Student: The target is large ribosomal subunit protein uL24 from the PVC group: MKMHVKRGDTVLVLSGADAGKTGKVLQVFPSQARAIVEGIRQVTRHLRKSQDYPKGAIIKKEAPLHVSKLKRQASAAKSVPPRPEKKAK

The starting binder is an antibody Fv: VH: QVHLQQSGAELLRPGTSVKMSCKASGYTFTDYTMGWTKQRPGHGLEWIGDIDLEDGQINYNEKFKGKATLTADKSSSTAYMQFSSLTSEDSAIYYCARGRTPTSSYHGMGYWGQGTSVTVSS VL: DIILTQDELSNPVTSGESVSISCRSSKSVEDIYGLLALNWFLQRPGQSPQLLIYLASFRESGVSDRFSGSGSGTDFTLEISRVKAEDVGVYYCQQSRSFPLTFGGGTKLEIK

Co-folded model of the target and the binder:
């Protein structure tokens, strides 16, 4: 499968919860047509105790997303506006 | 532009406590993780712990658990580290550092304070 | 704990030469997605550490393209081309794969 994005590219997210955000491609998975993009599709993981996390952990990590949601940016990485304040109404 | 301003040098006696500060500016304080690192001559760099200001999670290096206490004041955009029961082994330069992005895993610390020198005289 | 080992450079470096700095990890720093959680810092004399490379090979914004990182699993290299006086200092590798986060012992770069 031919990929239109590669590791190191700056991409724009076209759809979904992160639409309009940009980020750097950290990893690609050509057989799945998926990629990991820095700062995009962040999920909270609750890790049970293990050798890597002896006391467990709660970490944030980018999950892979389908490359059909990505557009390669031709120039330098775009700054993303600061997130809106999360404080609820 | 991101700036981390740390509190001034401290000269302290053994058995006392110290609380050092790291005032952040130029970014949204609550979106990022703030980490703390110890540097002694001959011992390199040691990670003490970090505090995720978004969800409040704190991770400590086990070596410093019970010794270091990480806190923050969101209204003043200031992170704190308190050391208790000081000994000469605590004499070091202590750095605060912010993650390069809001994502907490695998990305390193991109912005560092100037360091706080702590000297514990015996 | 993951132990990172850095070798000393055997000789001072001549300005304009290239140099390689190694870092070896006691355990793999590769995650389930193949990301290598290994970072490189430079600490110049009297200054705070500066992030150069993250995830083994990604250059931090504003860092010269004379710096490049590579490696796999447990063996990592920082390459510095056309060494300049401003590159003098101590280079640290650091892993963020497992708690506690750990640093290598540092590799001092000197120019003769």
């Amino acid at each position: 499968m031919k990929m239109h994005v590669k590791r190191g590219d700056t991409v724009l997210v076209l759809s979904g919860a992160d639409a309009g955000k940009t980020g750097k491609v950290l990893q690609v998975f050509p057989s799945q047509a998926r990629a990991i993009v820095e700062g995009i599709r962040q999920v909270t993981r609750h890790l049970r105790k293990s050798q890597d996390y002896p006391k467990g952990a709660i970490i944030k990590k980018e999950a892979p997303l389908h490359v059909s949601k990505l557009k390669r940016q031709a120039s330098a990485a775009k700054s993303v506006p600061p997130r809106p304040e999360k404080k609820a109404k | 532009q991101v700036h981390l301003q740390q509190s001034g040098a401290e000269l302290l006696r053994p058995g006392t406590s110290v609380k050092m500060s790291c005032k952040a500016s130029g970014y949204t304080f609550t979106d990022y993780t703030m980490g703390w690192t110890k540097q002694r001559p001959g011992h390199g760099l040691e990670w003490i712990g970090d505090i995720d200001l978004e969800d409040g999670q704190i991770n400590y290096n086990e070596k410093f658990k019970g010794k270091a206490t990480l806190t923050a004041d969101k209204s003043s955009s200031t992170a704190y580290m308190q050391f208790s029961s000081l000994t000469s082994e605590d004499s070091a330069i202590y750095y605060c550092a912010r993650g390069r992005t809001p994502t907490s895993s695998y990305h390193g610390m991109g912005y560092w304070g100037q360091g706080t020198s702590v000297t514990v005289s015996s | 704990d993951i132990i990172l080992t850095q070798d000393e450079l055997s000789n001072p470096v001549t300005s304009g030469e290239s140099v390689s700095i190694s870092c070896r990890s006691s355990k793999s720093v590769e995650d389930i997605y193949g990301l290598l959680a290994l970072n490189w810092f430079l600490q110049r004399p009297g200054q705070s550490p500066q992030l150069l490379i993250y995830l083994a090979s990604f250059r931090e914004s504003g860092v010269s393209d004379r710096f490049s990182g590579s490696g796999s699993g447990t063996d990592f290299t920082l390459e510095i081309s056309r060494v300049k006086a401003e590159d003098v200092g101590v280079y640290y590798c650091q892993q963020s794969r497992s708690f506690p986060l750990t640093f290598g012992g540092g590799t001092k770069l000197e120019i003769k």

What does the site look like?

Tutor: Structures and binding outcomes here are all computed, not measured. HC and LC denote the heavy and light chains, each numbered sequentially. The site combines strands and loops. Target Lys60 forms salt bridges with HC Asp52, Glu54 and Asp55, while target Glu38 pairs with HC Arg100. The LC covers target Leu26, Phe29 and Ile36 and pairs with target Lys61 and Asp52. Each candidate is compared with the reference, the best design so far.

Student: Is HC p.Glu54Lys predicted to help binding, hinder it, or neither?

Tutor: Neither, really. This CDR-H2 position loses its salt bridge to target Lys60, perhaps tolerably because HC Asp52 and Asp55 remain. Meanwhile, LC Tyr33 gains a hydrogen bond to target Arg45, and LC Tyr54 meets target Glu38. The reference stays.

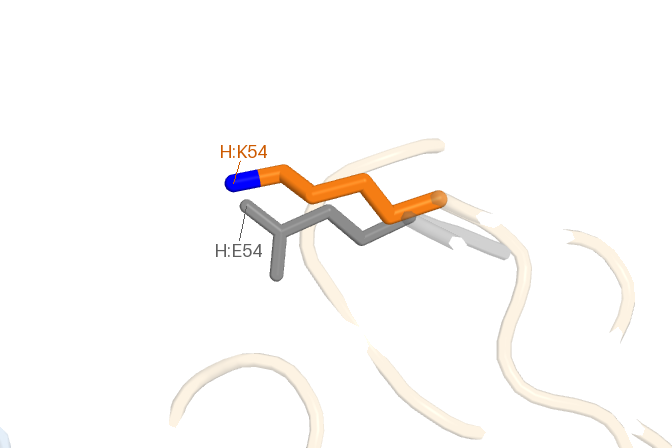
HC p.Glu54Lys, with the old binder overlaid on the new pose, old side chain gray and new orange; target residues, blue in close-ups, are too distant to appear. The close-ups each come from a single predicted structure, whose polar contacts are dashed; the discussion ignores those that don't recur across predictions.

Student: Is HC p.Gln57His/LC p.Tyr33Phe a favourable change in the predictions?

Tutor: Yes, favourable, and it becomes the reference. In CDR-H2, His57 keeps glutamine's contact with target Ile58 and adds a hydrogen bond to its backbone, as does HC Asn59. HC Glu62 also reaches target Lys55. In CDR-L1, Phe33 retains tyrosine's backbone bond to target Gln27 and its packing against Phe29, Ile36 and Pro64, so the hydroxyl seems dispensable. Neither substitution can be credited alone.

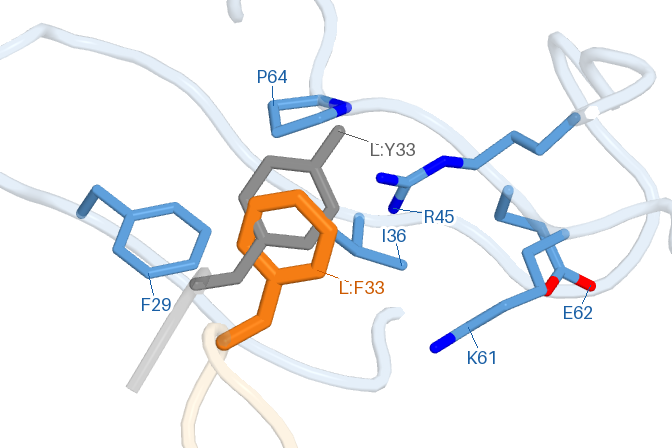
LC p.Tyr33Phe with target Phe29, Ile36 and Pro64.

Student: Is LC p.Gly34Ser/p.Phe58Asp predicted to improve on the reference?

Tutor: No, a step backward. Serine, like glycine, only grazes target Gln27. In CDR-L2, Phe58 lies against target Arg7, Lys24 and Leu26; aspartate instead forms salt bridges with Arg7 and Lys24, while LC Ser57 loses its bond to Arg7. Exposed charge pairs may be poor compensation for a ring covering leucine and the long stems of basic side chains.

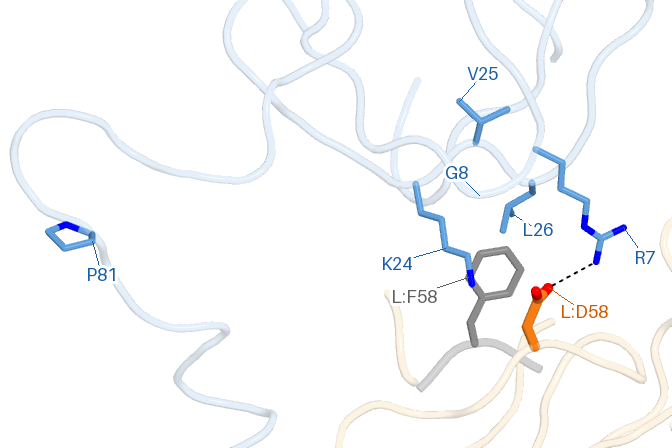
LC p.Phe58Asp with target Arg7, Lys24 and Leu26.

Student: Any predicted binding benefit from LC p.Gly34Ile/p.Tyr54Ser?

Tutor: None. It's a large liability. The binder repositions, and the backbone bond to target Gln27 passes from LC Phe33 to Ile34. Framework Ser54 loses tyrosine's hydrogen bond and packing with target Glu38. A branched residue replacing glycine may strain CDR-L1, though the two effects cannot be separated.

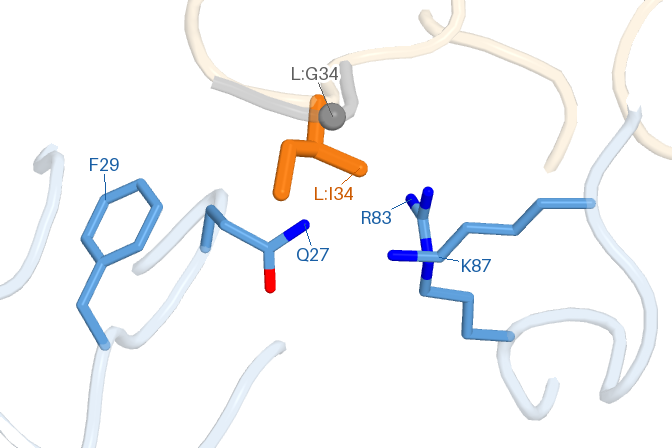
LC p.Gly34Ile with target Gln27 and Phe29.

Student: Is HC p.Tyr106Leu/LC p.Leu36Thr a weaker or stronger predicted partner?

Tutor: Apparently neither, so it is set aside. In CDR-H3, leucine rests against target Lys61 as tyrosine does, suggesting that a nonaromatic side chain suffices. In CDR-L1, threonine gives up leucine's contact with target Pro84 at no evident net cost.

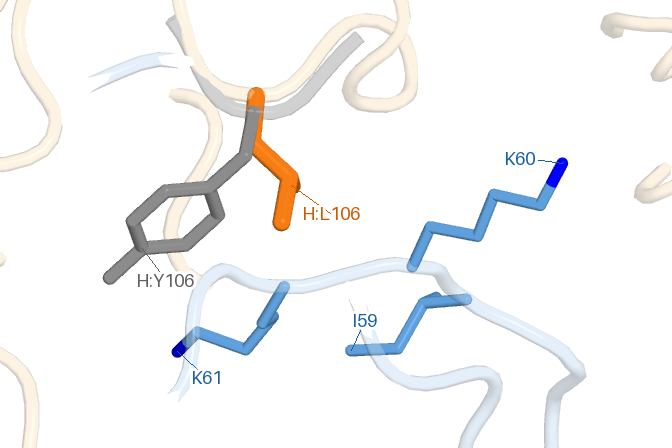
HC p.Tyr106Leu with target Ile59, Lys60 and Lys61.

Student: What is the computed verdict on LC p.Ser57Tyr: help or hindrance?

Tutor: Neither. This CDR-L2 position trades serine's hydrogen bond to target Arg7 for ring packing against target Pro81. The exchange looks even, and serine stays.

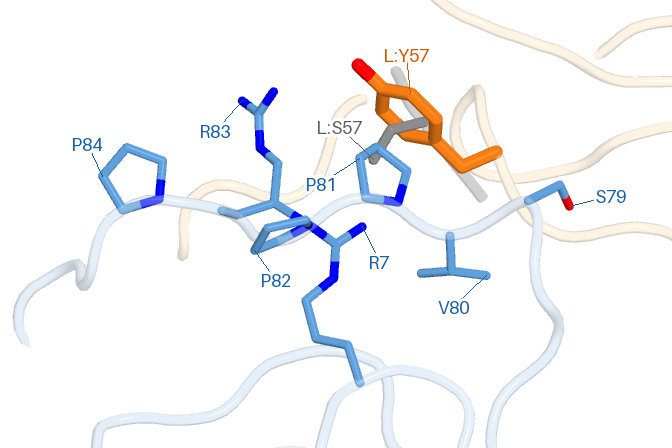
LC p.Ser57Tyr with target Arg7 and Pro81.

Student: Do the predictions favour LC p.Tyr54Leu?

Tutor: It is neutral, and not kept. Leucine cannot make tyrosine's hydrogen bond to target Glu38 and hardly reaches it, while HC Thr103 gains a backbone bond to target Gln42. The tyrosine bond thus seems optional, and its loss alone probably doesn't explain the large drop with LC p.Gly34Ile/p.Tyr54Ser.

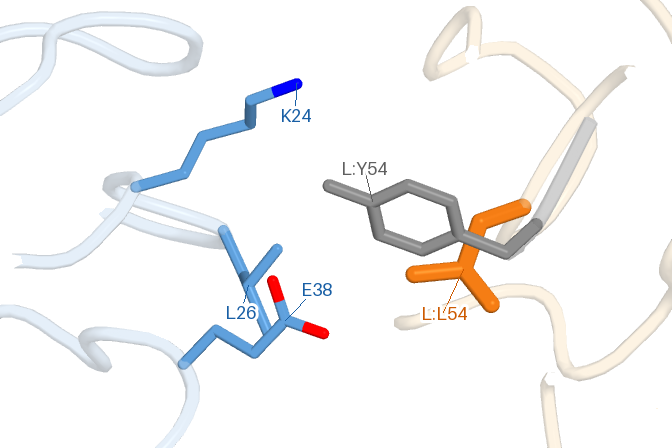
LC p.Tyr54Leu with target Lys24, Leu26 and Glu38.

Student: Is HC p.Asn59Gln/p.Thr101Pro expected to be an improvement?

Tutor: No, a step backward. Glutamine, one carbon longer, loses asparagine's bond to the target Ile58 backbone. In CDR-H3, proline drops threonine's contact with target Glu38, and HC His107 loses its bond to target Glu62, perhaps because proline reshapes the loop. New contacts from LC Leu35 to target Gln27 and LC Tyr54 to target Lys24 evidently don't compensate.

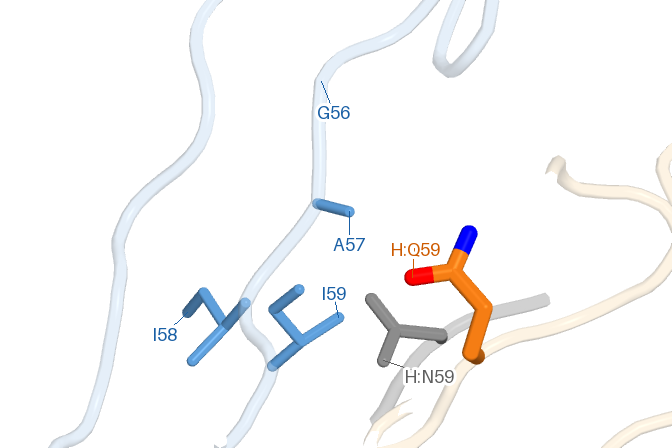
HC p.Asn59Gln with target Ala57 and Ile58.

Student: Does LC p.Leu35Gln/p.Arg97Leu bring any computed benefit?

Tutor: None. It's a severe liability. In CDR-L1, Gln35 abandons leucine's nonpolar partner, target Leu26, for Ile36 and a hydrogen bond to Lys61. In CDR-L3, Leu97 forfeits arginine's salt bridge to target Asp52 and backbone bond to Tyr53. The binder moves, also breaking the bonds from LC Ser98 to target Asp52 and HC Asn59 to target Ile58. Either substitution may remove an anchor.

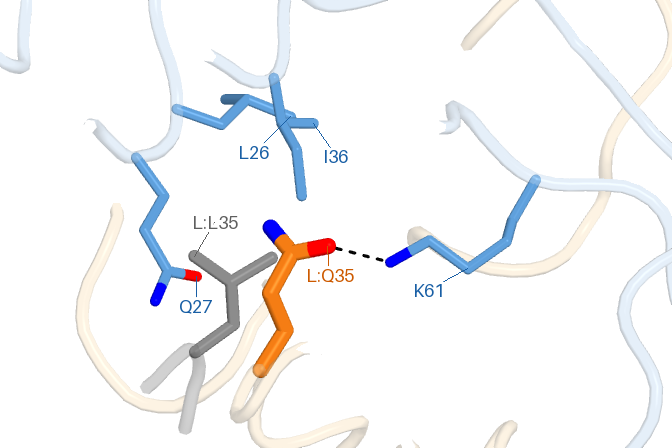
LC p.Leu35Gln with target Leu26, Ile36 and Lys61.

Student: Is HC p.His107Met modelled as a weaker or stronger partner?

Tutor: Apparently neither, and histidine stays. Methionine gives up the hydrogen bond to target Glu62 and settles against target Leu26 and Glu38. HC Tyr106 bonds to Glu62 instead, which may explain the balance.

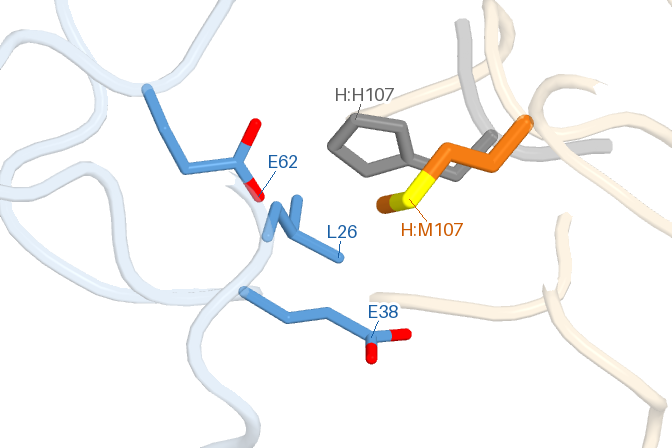
HC p.His107Met with target Leu26, Glu38 and Glu62.

Student: Is HC p.Thr101Glu/LC p.Ser98Asp a predicted help or hindrance?

Tutor: A major hindrance. No reliable binding arrangement emerges, so the new contacts are unknown. In the reference, HC Thr101 touches target Glu38 and LC Ser98 hydrogen-bonds to target Asp52. Each substitution therefore puts an acid beside an acid, making repulsion a plausible cause.

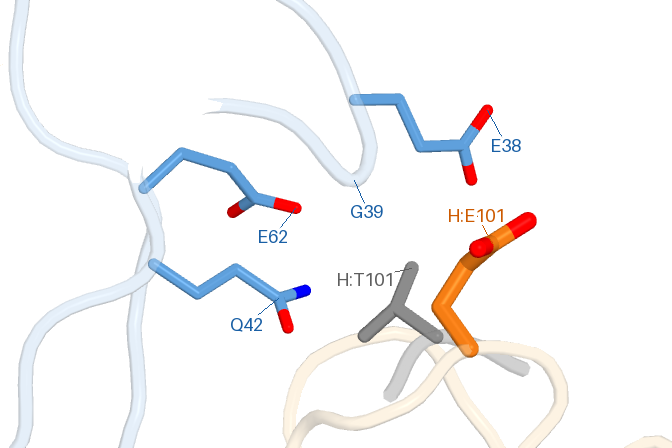
HC p.Thr101Glu with target Glu38, Gln42 and Glu62.

Student: Is HC p.Asn59His favourable for predicted binding?

Tutor: Yes, and it becomes the reference. Histidine preserves asparagine's hydrogen bond to the target Ile58 backbone and adds packing against target Ala57. As the only substitution, it earns the credit. Its ring probably supplies both a well-placed polar atom and a flat contact surface, whereas glutamine only brushes these residues.

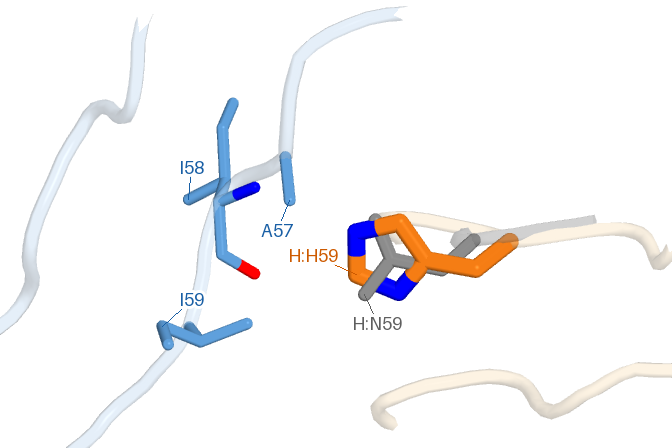
HC p.Asn59His with target Ala57, Ile58 and Ile59.

Student: Does LC p.Leu35Phe/p.Phe58Arg improve on the reference in the modelling?

Tutor: No, it is a long step backward, with no trustworthy placement on the target. Both original residues touch target Leu26. Arg58 would bring positive charge toward target Arg7 and Lys24, and Phe35 might crowd the patch, but both explanations are conjecture.

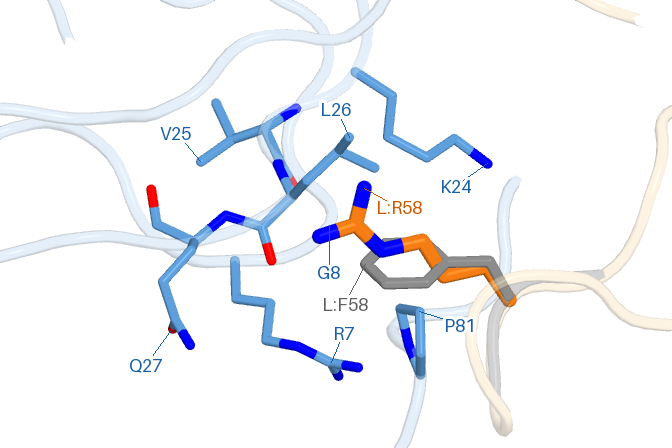
LC p.Phe58Arg overlaid on the earlier design's pose, with target Arg7, Lys24 and Leu26.

Student: Any expected benefit from HC p.His59Met/LC p.Leu35Phe?

Tutor: None. It's a heavy liability. Methionine loses histidine's contacts with target Ala57 and Ile58, merely skimming Gly56. Phe35 spreads beyond target Leu26 to Gln27, Ile36 and Lys61, while LC Phe33 loses its hold on target Gln27 and Phe29, as though displaced. HC Lys65 also nears the like-charged target Lys55. Both Phe35 candidates fare badly, though neither isolates it.

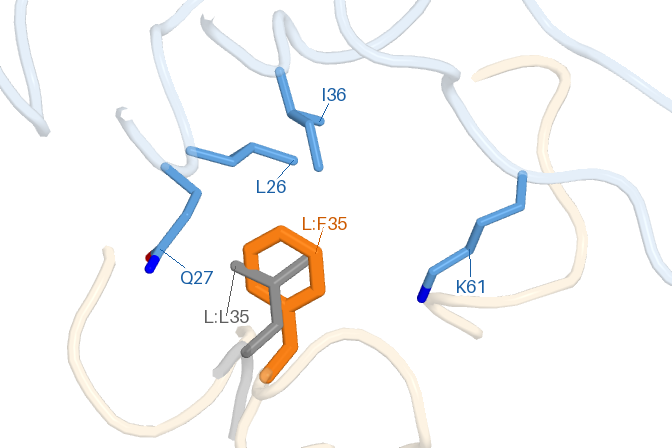
LC p.Leu35Phe with target Leu26, Gln27, Ile36 and Lys61.

Student: Is HC p.Thr101Val/LC p.Ala37Glu a weaker or stronger partner, as computed?

Tutor: Stronger, it appears, and it becomes the reference. Valine, shaped like threonine, stays against target Glu38. In CDR-L1, alanine has no lasting contact, whereas Glu37 forms a salt bridge with target Lys61. Backbone bonds appear from HC Pro102 to target Gln42 and HC Ser105 to target Lys60, and LC Phe99 reaches target Ile59. The salt bridge is a plausible contributor, but the credit belongs to the pair.

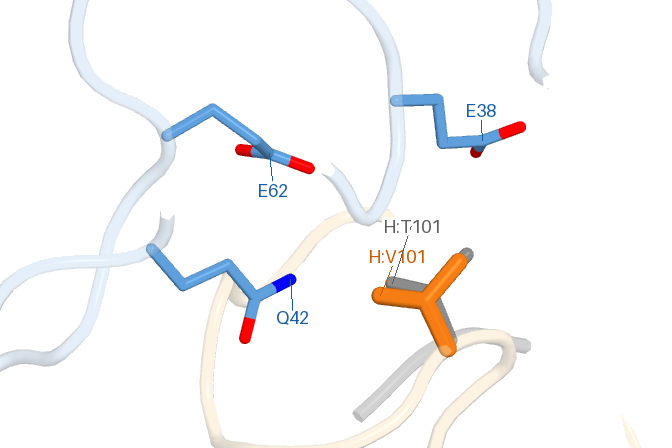
HC p.Thr101Val with target Glu38, Gln42 and Glu62.

Student: Should HC p.Thr33Asp/p.Gly108Ala help or hinder, by prediction?

Tutor: Neither, really. These CDR-H1 and CDR-H3 positions make no persistent contact with the target before or after, which fits the unchanged outcome. The reference stands.

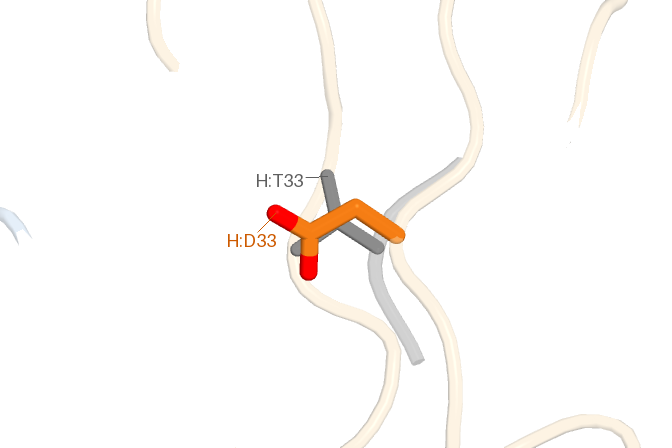
HC p.Thr33Asp, with no target residue near enough to show.

Student: Is LC p.Glu60Asp predicted to be favourable?

Tutor: Neutral, and not kept. Neither acid engages the target from this CDR-L2 position. HC His107 gains packing against target Glu62 and HC Ser105 loses its backbone bond to target Lys60, changes that the local contacts don't explain.

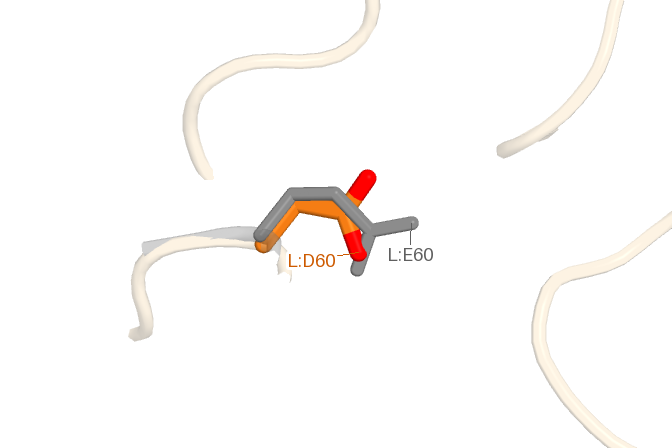
LC p.Glu60Asp, with no target residue within drawing range.

Student: Which design is best overall?

Tutor: The one carrying HC p.Gln57His/p.Asn59His/p.Thr101Val and LC p.Tyr33Phe/p.Ala37Glu. Its predicted binding is far better than the starting design's, and its interface is modelled with confidence: VH: QVHLQQSGAELLRPGTSVKMSCKASGYTFTDYTMGWTKQRPGHGLEWIGDIDLEDGHIHYNEKFKGKATLTADKSSSTAYMQFSSLTSEDSAIYYCARGRVPTSSYHGMGYWGQGTSVTVSS VL: DIILTQDELSNPVTSGESVSISCRSSKSVEDIFGLLELNWFLQRPGQSPQLLIYLASFRESGVSDRFSGSGSGTDFTLEISRVKAEDVGVYYCQQSRSFPLTFGGGTKLEIK

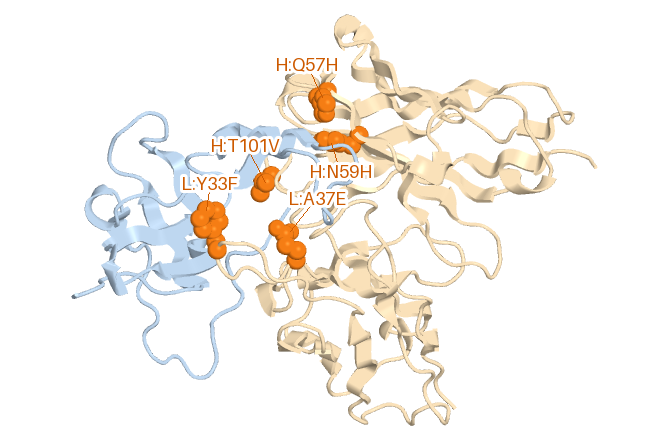
The final complex, target pale blue and binder pale orange, with side chains that differ from the start as orange spheres.

Student: So what does this target want from a binder?

Tutor: The predictions favour nonpolar cover for target Leu26, Phe29 and Ile36, supplied by LC Phe33, Leu35, Leu55 and Phe58. Along target Ala57 to Ile59, they favour ring-shaped side chains: HC His57, LC Phe99 and, most clearly, HC His59, which combines packing with a hydrogen bond to the target backbone.

They also favour complementary charges. Target Lys60 meets the CDR-H2 acids, though HC Glu54 seems expendable, and target Lys61 meets LC Asp31 and Glu37. Target Asp52 takes LC Lys27, Arg97 and Ser98, while target Glu38 takes HC Arg100 beside a small, uncharged residue at HC 101. LC 57 and HC 107 tolerate quite different chemistry.

The predictions argue against acids facing target Glu38 or Asp52, either charge at LC 58, bulk at LC 34, replacing LC Leu35 or Arg97, proline at HC 101, and long flexible side chains at HC 59. Those warnings all come from paired substitutions, so the blame at any one position remains an inference.